Student: The target is a DUF1090 family protein from Enterobacteriaceae, possibly one domain of it: MKRFLFILSTAFIFNTSFAAAPLPKDVQDFRNLAEECEHFAGEQDSDLDEQRQKELDASLQATCGKAVVQLKTLREKYKNDTALMKVINAYDF

The starting binder is a nanobody, numbered sequentially rather than by an antibody scheme: QLQLVESGGGLVQAGGSMRLSCAASRNVITFYVGWHRQAPGKQRELVAKIFLGIEDYADSVKGRFTISRDNTKNTVYLQMNSLKVEDTAVYYCAAESLVREELYWGQGTQVTVSS

Folding the sequences together gives this model.
Amino acid sequence: MKRFLFILSTAFIFNTSFAAAPLPKDVQDFRNLAEECEHFAGEQDSDLDEQRQKELDASLQATCGKAVVQLKTLREKYKNDTALMKVINAYDF
Amino acid sequence: QLQLVESGGGLVQAGGSMRLSCAASRNVITFYVGWHRQAPGKQRELVAKIFLGIEDYADSVKGRFTISRDNTKNTVYLQMNSLKVEDTAVYYCAAESLVREELYWGQGTQVTVSS
């Protein structure tokens, strides 16, 4: 009984008007990291206790830090692909 | 385009405290954001910088200055304690995007420490 296939289906159809074909794996991996980065960034709050702030900082480094590096690589790799560049640059980095 | 607006500068007595604010026109979560200062006749120097919770300070201000950020307000702060006359300078907020390879500066705010 394989209900985990549902997770596969939907969280990753961003820009559905433009997702007629699957994105390259490296682009999809970047988008997953960028979304996690945005999630953790939205949890930043001046009222967090010290332990929670430390955990959040680690998560930001692991997601946002990686995403920045991947974005630079992807922009060079796909610089001549206007459609992929639009997808890659959709995140406010 | 990123705009940075500093505030909080002014006149303070030596030994006093002051907090500077740098309001950004967009979120700067993935930017290095920091403070530089330029005293009369001197080169601009890094004071403090923050990136994803990692803080970096010039030796001359360690233990006295604290950088922090509030992402809900797109604002970075510099808390300056135990101020010295030597801290007198124009303080500039700077934001650097590693992704865009761009560096943005605020207009600067004057901090004057009198003895």
């Amino acid at each position: 009984m394989k209900r985990f296939l549902f997770i596969l289906s939907t969280a990753f159809i961003f820009n559905t008007s433009f997702a007629a074909a699957p994105l390259p794996k490296d682009v999809q991996d970047f988008r997953n990291l960028a979304e996690e980065c945005e999630h953790f960034a939205g949890e930043q709050d001046s009222d967090l206790d010290e332990q929670r702030q430390k955990e959040l900082d680690a998560s930001l480094q692991a997601t946002c830090g990686k995403a920045v590096v991947q974005l630079k690589t992807l922009r060079e790799k796909y610089k001549n692909d206007t459609a992929l560049m639009k997808v890659i640059n959709a995140y406010d980095f | 385009q990123l705009q940075l607006v500093e505030s909080g500068g002014g006149l303070v007595q030596a030994g006093g405290s002051m907090r500077l604010s740098c309001a950004a026109s967009r979120n700067v979560i993935t930017f290095y954001v920091g403070w530089h200062r330029q005293a009369p006749g001197k080169q601009r120097e890094l004071v403090a910088k923050i990136f994803l919770g990692i803080e970096d300070y010039a030796d001359s201000v360690k233990g006295r200055f604290t950088i922090s950020r509030d992402n809900t307000k797109n604002t970075v702060y510099l808390q300056m304690n135990s101020l010295k006359v030597e801290d007198t300078a124009v303080y500039y907020c700077a934001a650097e995007s590693l992704v865009r390879e761009e560096l943005y500066w605020g207009q600067g705010t004057q901090v004057t420490v009198s003895s």

Where do they meet?

Tutor: All structures and binding effects here come from computer prediction, not laboratory testing. The site spans the target's helical surface around A41, Q61 and V68, plus loop residues near Q44 and at D92 and F93. The nanobody uses all three binding loops, CDR1 to CDR3, and its framework residue N71 hydrogen-bonds to target Q44.

Student: Binder T30, in CDR1, rests against target V68 and F93. Would you keep the T30L mutant or drop it?

Tutor: Drop it; predicted binding suffers. No reliable bound arrangement emerges. Leucine is larger and lacks threonine's hydroxyl, so it may fit this spot poorly.

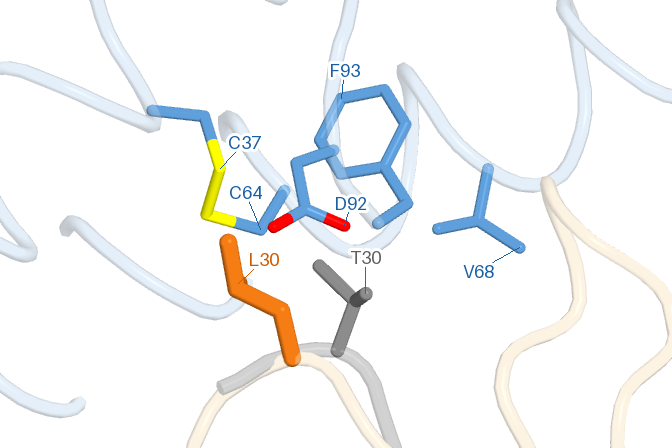
T30L near target C37, V68 and F93, with the old side chain gray, the new one orange and target residues blue. Throughout, dashed lines are the polar contacts of just the one model drawn; a bond that most other predictions lack is treated as absent in the text.

Student: Binder R26 in CDR1 forms a salt bridge with target D92 and hydrogen-bonds to its backbone. V99 in CDR3 touches target V68 and L71, and its backbone bonds to R75. Would R26N with V99W bind better or worse than the running best?

Tutor: Worse, by prediction, and its placement is uncertain. Losing the charge pair or adding a bulky ring could be responsible, but this mutant cannot separate them.

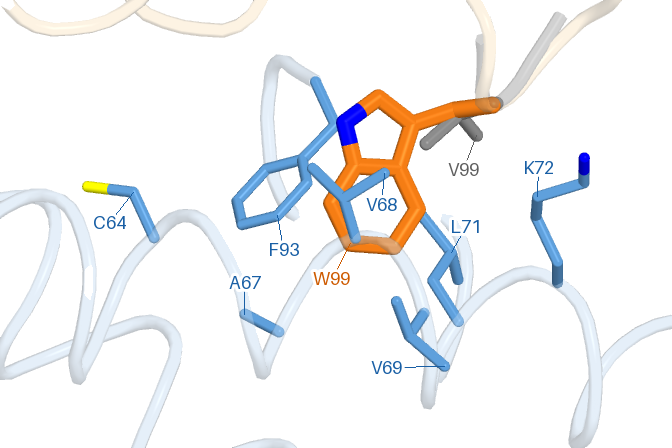
V99W, laid onto the earlier design's pose, near target V68, L71 and K72.

Student: R26W changes that same partner of target D92. It comes with L52H in CDR2, where leucine lies against target L60, Q61 and C64, its backbone hydrogen-bonded to Q61. Does the pair reduce affinity?

Tutor: Yes, modelled affinity seems to decrease, and no dependable contacts can be read. One edit removes a positive charge and the other makes a hydrophobic contact more polar, so either might hurt.

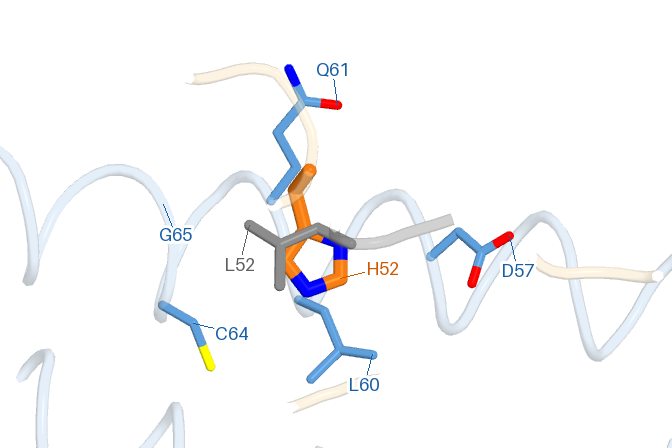
L52H among target L60, Q61 and C64.

Student: Binder G53 in CDR2 only grazes target D57. Would you keep G53S?

Tutor: Either way; predicted binding hardly shifts, so glycine stays. Serine also just grazes D57. Binder T72 gains contact with target D45 while binder L52 loses its backbone bond to target Q61, changes that may offset each other.

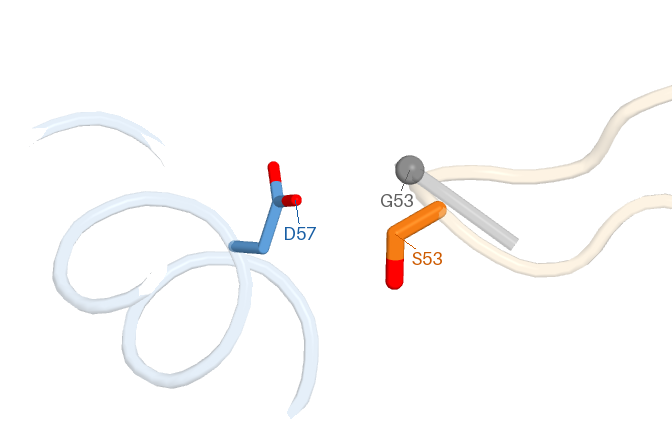
G53S beside target D57.

Student: Would G53D, at that same light contact, bind better or worse than the running best?

Tutor: Worse, in the prediction, with no trustworthy pose. Since serine is tolerated, a plausible cause is repulsion between the new aspartate and target D57.

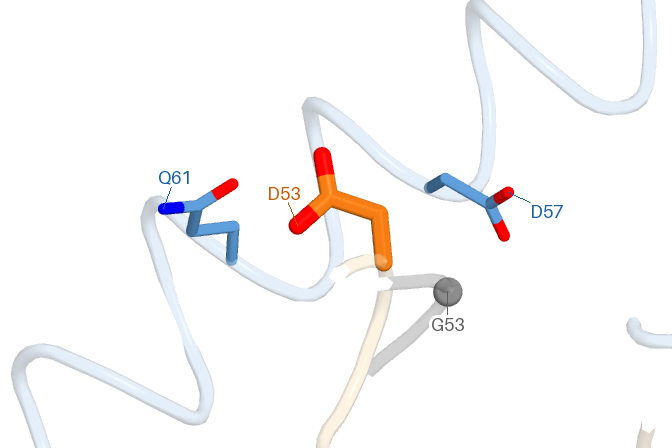
G53D with target D57 and Q61.

Student: Does L52E, replacing the leucine against target L60, Q61 and C64, reduce affinity?

Tutor: Yes, computed affinity appears to fall. The binder's position is unresolved, but burying a charge on this largely nonpolar patch would probably be costly.

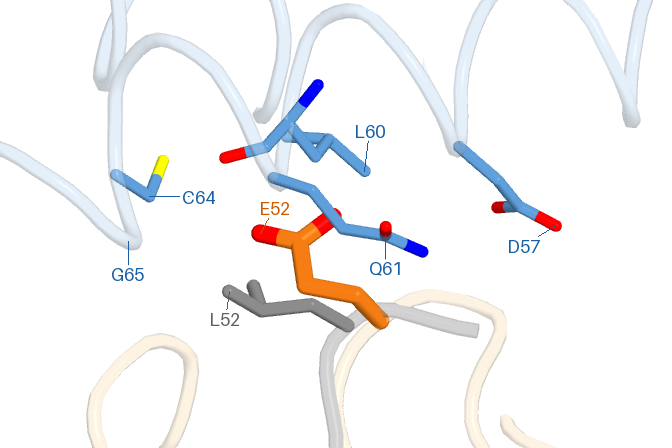
L52E, overlaid on the earlier design's pose, near target D57, L60, Q61 and C64.

Student: R26M alone replaces the arginine paired with target D92. Keep it or drop it?

Tutor: Drop it; binding is expected to suffer, and no convincing complex forms. Methionine is long but uncharged, which suggests that arginine's salt bridge and hydrogen bond matter more than its reach.

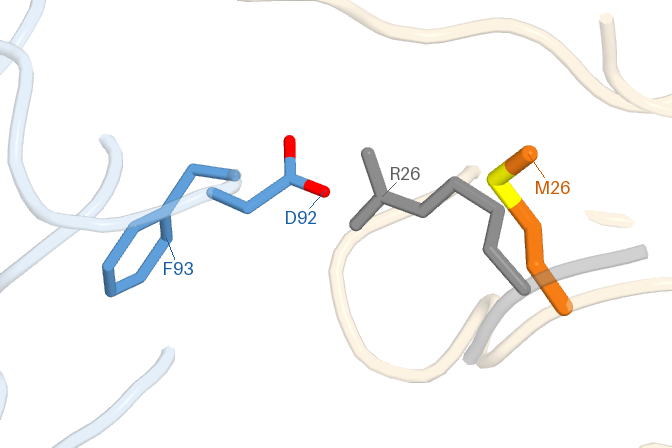
R26M beside target D92 and F93.

Student: Binder S97 in CDR3 brushes target F93. Would S97A bind better or worse?

Tutor: Worse than the running best, as modelled, with no settled pose. So faint a contact doesn't explain the loss, though the hydroxyl might help shape the loop.

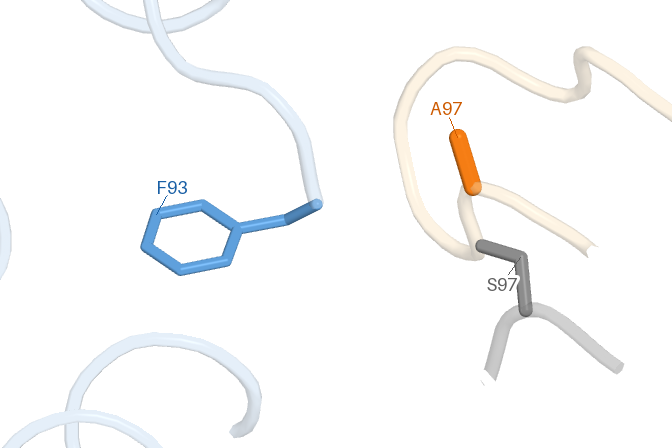
S97A near target F93.

Student: Binder E101, also in CDR3, scarcely reaches target K72. Does E101G reduce affinity?

Tutor: No, predicted affinity rises greatly, and this becomes the running best. Glycine makes no lasting contact, but binder framework residues D70 and T72 now meet target S46 and D45, respectively. Binder V99 loses its backbone bond to target R75, and binder R100 gives up a salt bridge with target D92 and sits near R75. These mixed changes don't fully explain the gain; perhaps a more flexible loop lets the whole nanobody seat better.

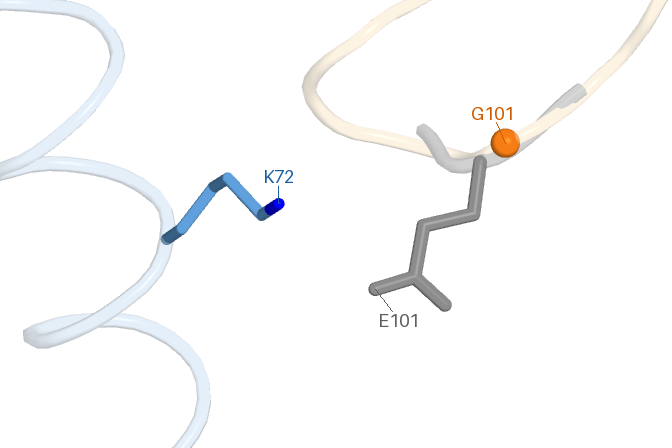
E101G near target K72.

Student: So binder R100 lies close to another positive charge, target R75. Would you keep R100T?

Tutor: Drop it; predicted binding suffers badly, and the binder cannot be placed with confidence. Relieving charge repulsion would normally help, so that contact doesn't explain the result.

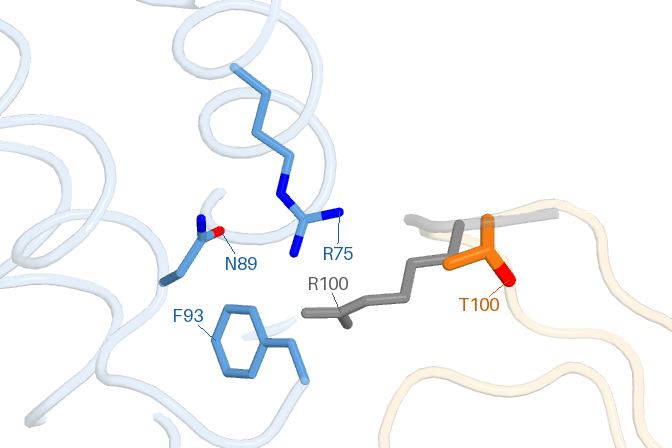
R100T with target R75, N89 and F93.

Student: Binder L98 in CDR3 leans on target V68. Would L98A bind better or worse than the running best?

Tutor: Far better, by prediction, so it is carried forward with E101G. Alanine only skims target V68 and K72, but neighboring binder V99 now nestles against both and leaves target R75. The smaller side chain probably gives that valine room to settle.

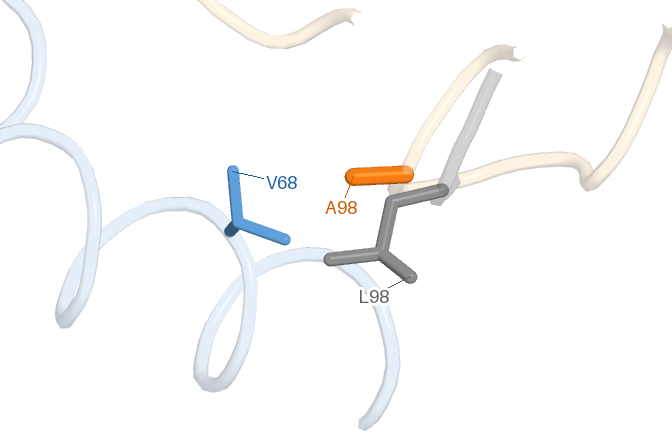
L98A beside target V68.

Student: Does A98V, enlarging the alanine that skims target V68 and K72, reduce affinity?

Tutor: Yes, modelled affinity seems to drop, so alanine stays. The new valine contacts target V68, while binder V99 leaves target V68 and K72 and returns to R75. This reversal supports the idea that bulk at position 98 displaces a more useful neighbor.

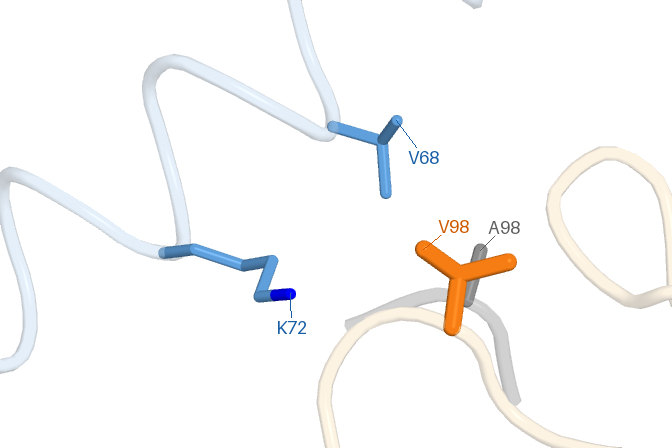
A98V with target V68 and K72.

Student: Binder T30 touches target V68 and F93, while binder R100 now lies against target R75 and hydrogen-bonds to the backbone of F93. Would you keep T30Y with R100Q?

Tutor: Drop it; computed binding is much weaker. Tyrosine spreads over target C37, C64, V68, L71 and F93, and glutamine hardly reaches R75 and D92. Binder A98 gains a backbone bond to target K72, but binder R26 and N27 lose their hydrogen bonds to target D92. The ring may push CDR1 out of place, although either edit could be at fault.

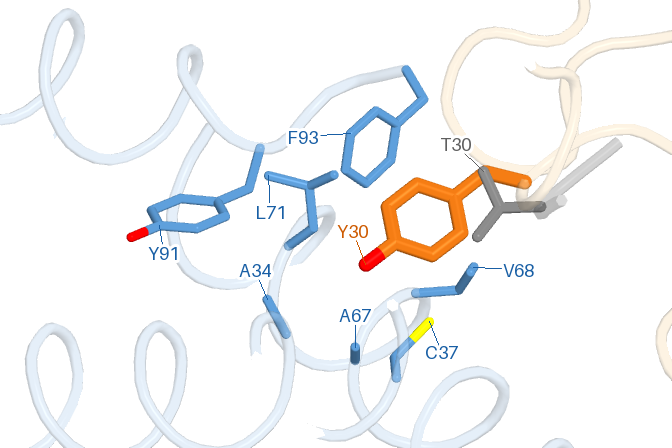
T30Y among target C37, V68, L71 and F93.

Student: Binder L52 currently contacts target Q61 and C64, with its backbone bond to Q61 intact. Would L52W bind better or worse?

Tutor: Far worse than the running best, the prediction says, with no credible pose. Tryptophan is hydrophobic too, so this patch seems to select for size and shape as well.

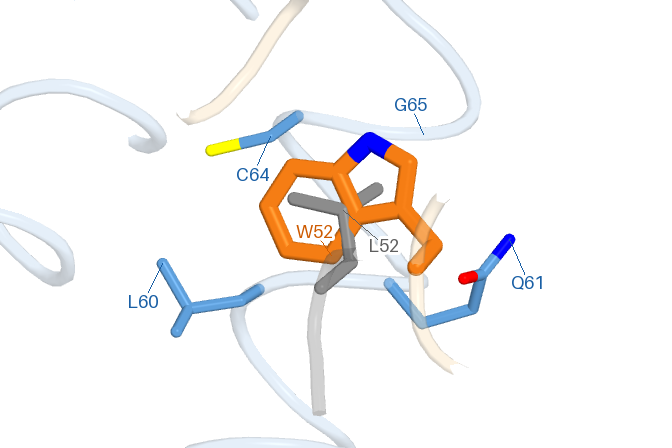
L52W near target L60, Q61, C64 and G65.

Student: Binder I29 in CDR1 sits on target A41, and binder R100 still meets target R75 and F93. Does I29V with R100G reduce affinity?

Tutor: No, predicted affinity seems to increase, and both edits enter the running best. Valine keeps the A41 contact, glycine has no stable partner, and binder N27 loses its bond to target D92. Glycine might ease repulsion while allowing a backbone shape that threonine and glutamine disfavor, but neither edit can be credited alone.

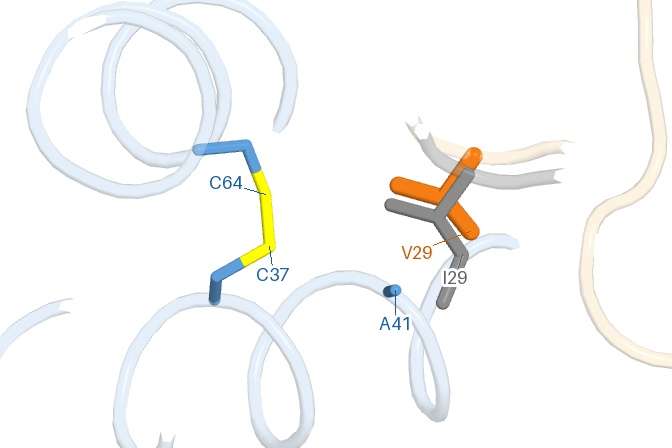
I29V with target C37, A41 and C64.

Student: T30M replaces the threonine against target V68 and F93. Keep it or drop it?

Tutor: Drop it; modelled binding weakens sharply. Methionine retains those contacts and adds target C64 and A67. Binder A98 gains a backbone bond to target K72, but binder V99 loses contact with target F93. As with leucine and tyrosine, extra bulk may crowd the interface even when it touches more of the target.

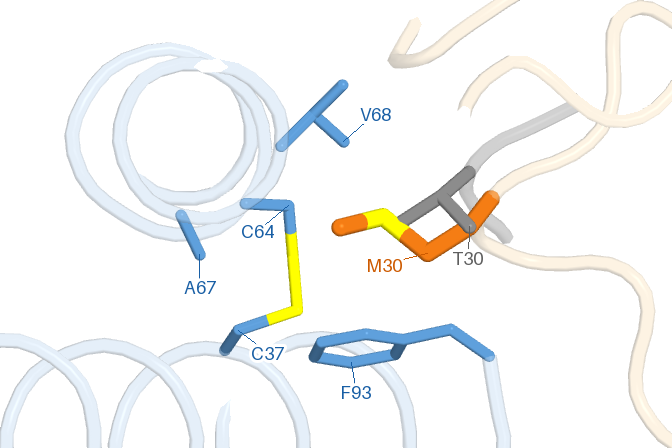
T30M among target C64, A67, V68 and F93.

Student: Binder I54 in CDR2 rests on target Q61. Would I54L bind better or worse?

Tutor: Neither; predicted binding is about the same, and isoleucine stays. Leucine makes the same contact, so the exact branching probably matters little here.

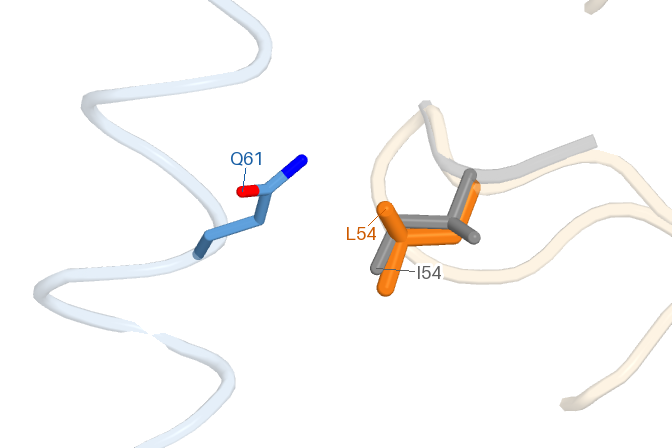
I54L beside target Q61.

Student: Does L52N reduce affinity, given that the leucine lies against target L60, Q61 and C64 and bonds to Q61 through its backbone?

Tutor: Yes, computed affinity falls steeply, leaving no reliable pose. Asparagine is close to leucine in size but polar, which suggests that nonpolar packing is important here.

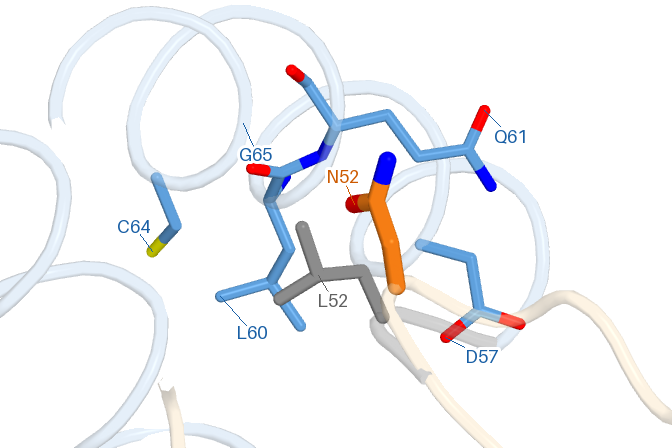
L52N, placed on the earlier design's pose, near target L60, Q61 and C64.

Student: Which design comes out best overall?

Tutor: The one carrying I29V, L98A, R100G and E101G, which has a confidently modelled interface and is predicted to bind far better than the start: QLQLVESGGGLVQAGGSMRLSCAASRNVVTFYVGWHRQAPGKQRELVAKIFLGIEDYADSVKGRFTISRDNTKNTVYLQMNSLKVEDTAVYYCAAESAVGGELYWGQGTQVTVSS

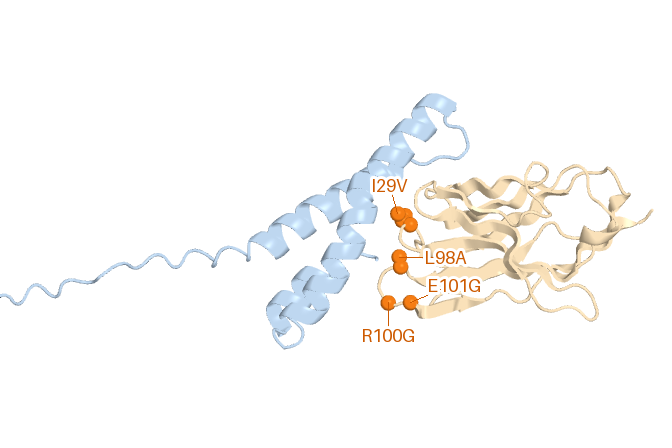
The whole final complex, with the target pale blue, the binder pale orange and side chains that differ from the start as orange spheres.

Student: What does this target want from a binder?

Tutor: The predictions favor arginine at binder position 26 to pair with target D92, compact threonine at 30 against target V68 and F93, and leucine at 52 on target L60, Q61 and C64. Modest hydrophobic side chains at binder 29 and 54 cover target A41 and Q61, while framework residues D70, N71 and T72 engage the target loop from Q44 to S46.

In CDR3, they favor valine at 99 against target V68, L71, K72 and F93, flanked by small residues: alanine at 98, glycine at 101 and, at least alongside I29V, glycine at 100. Serine at 97 is worth retaining. They argue against losing the charge at binder 26, adding bulk at 30 or 98, putting polar or oversized residues at 52, and placing an acid at 53 beside target D57.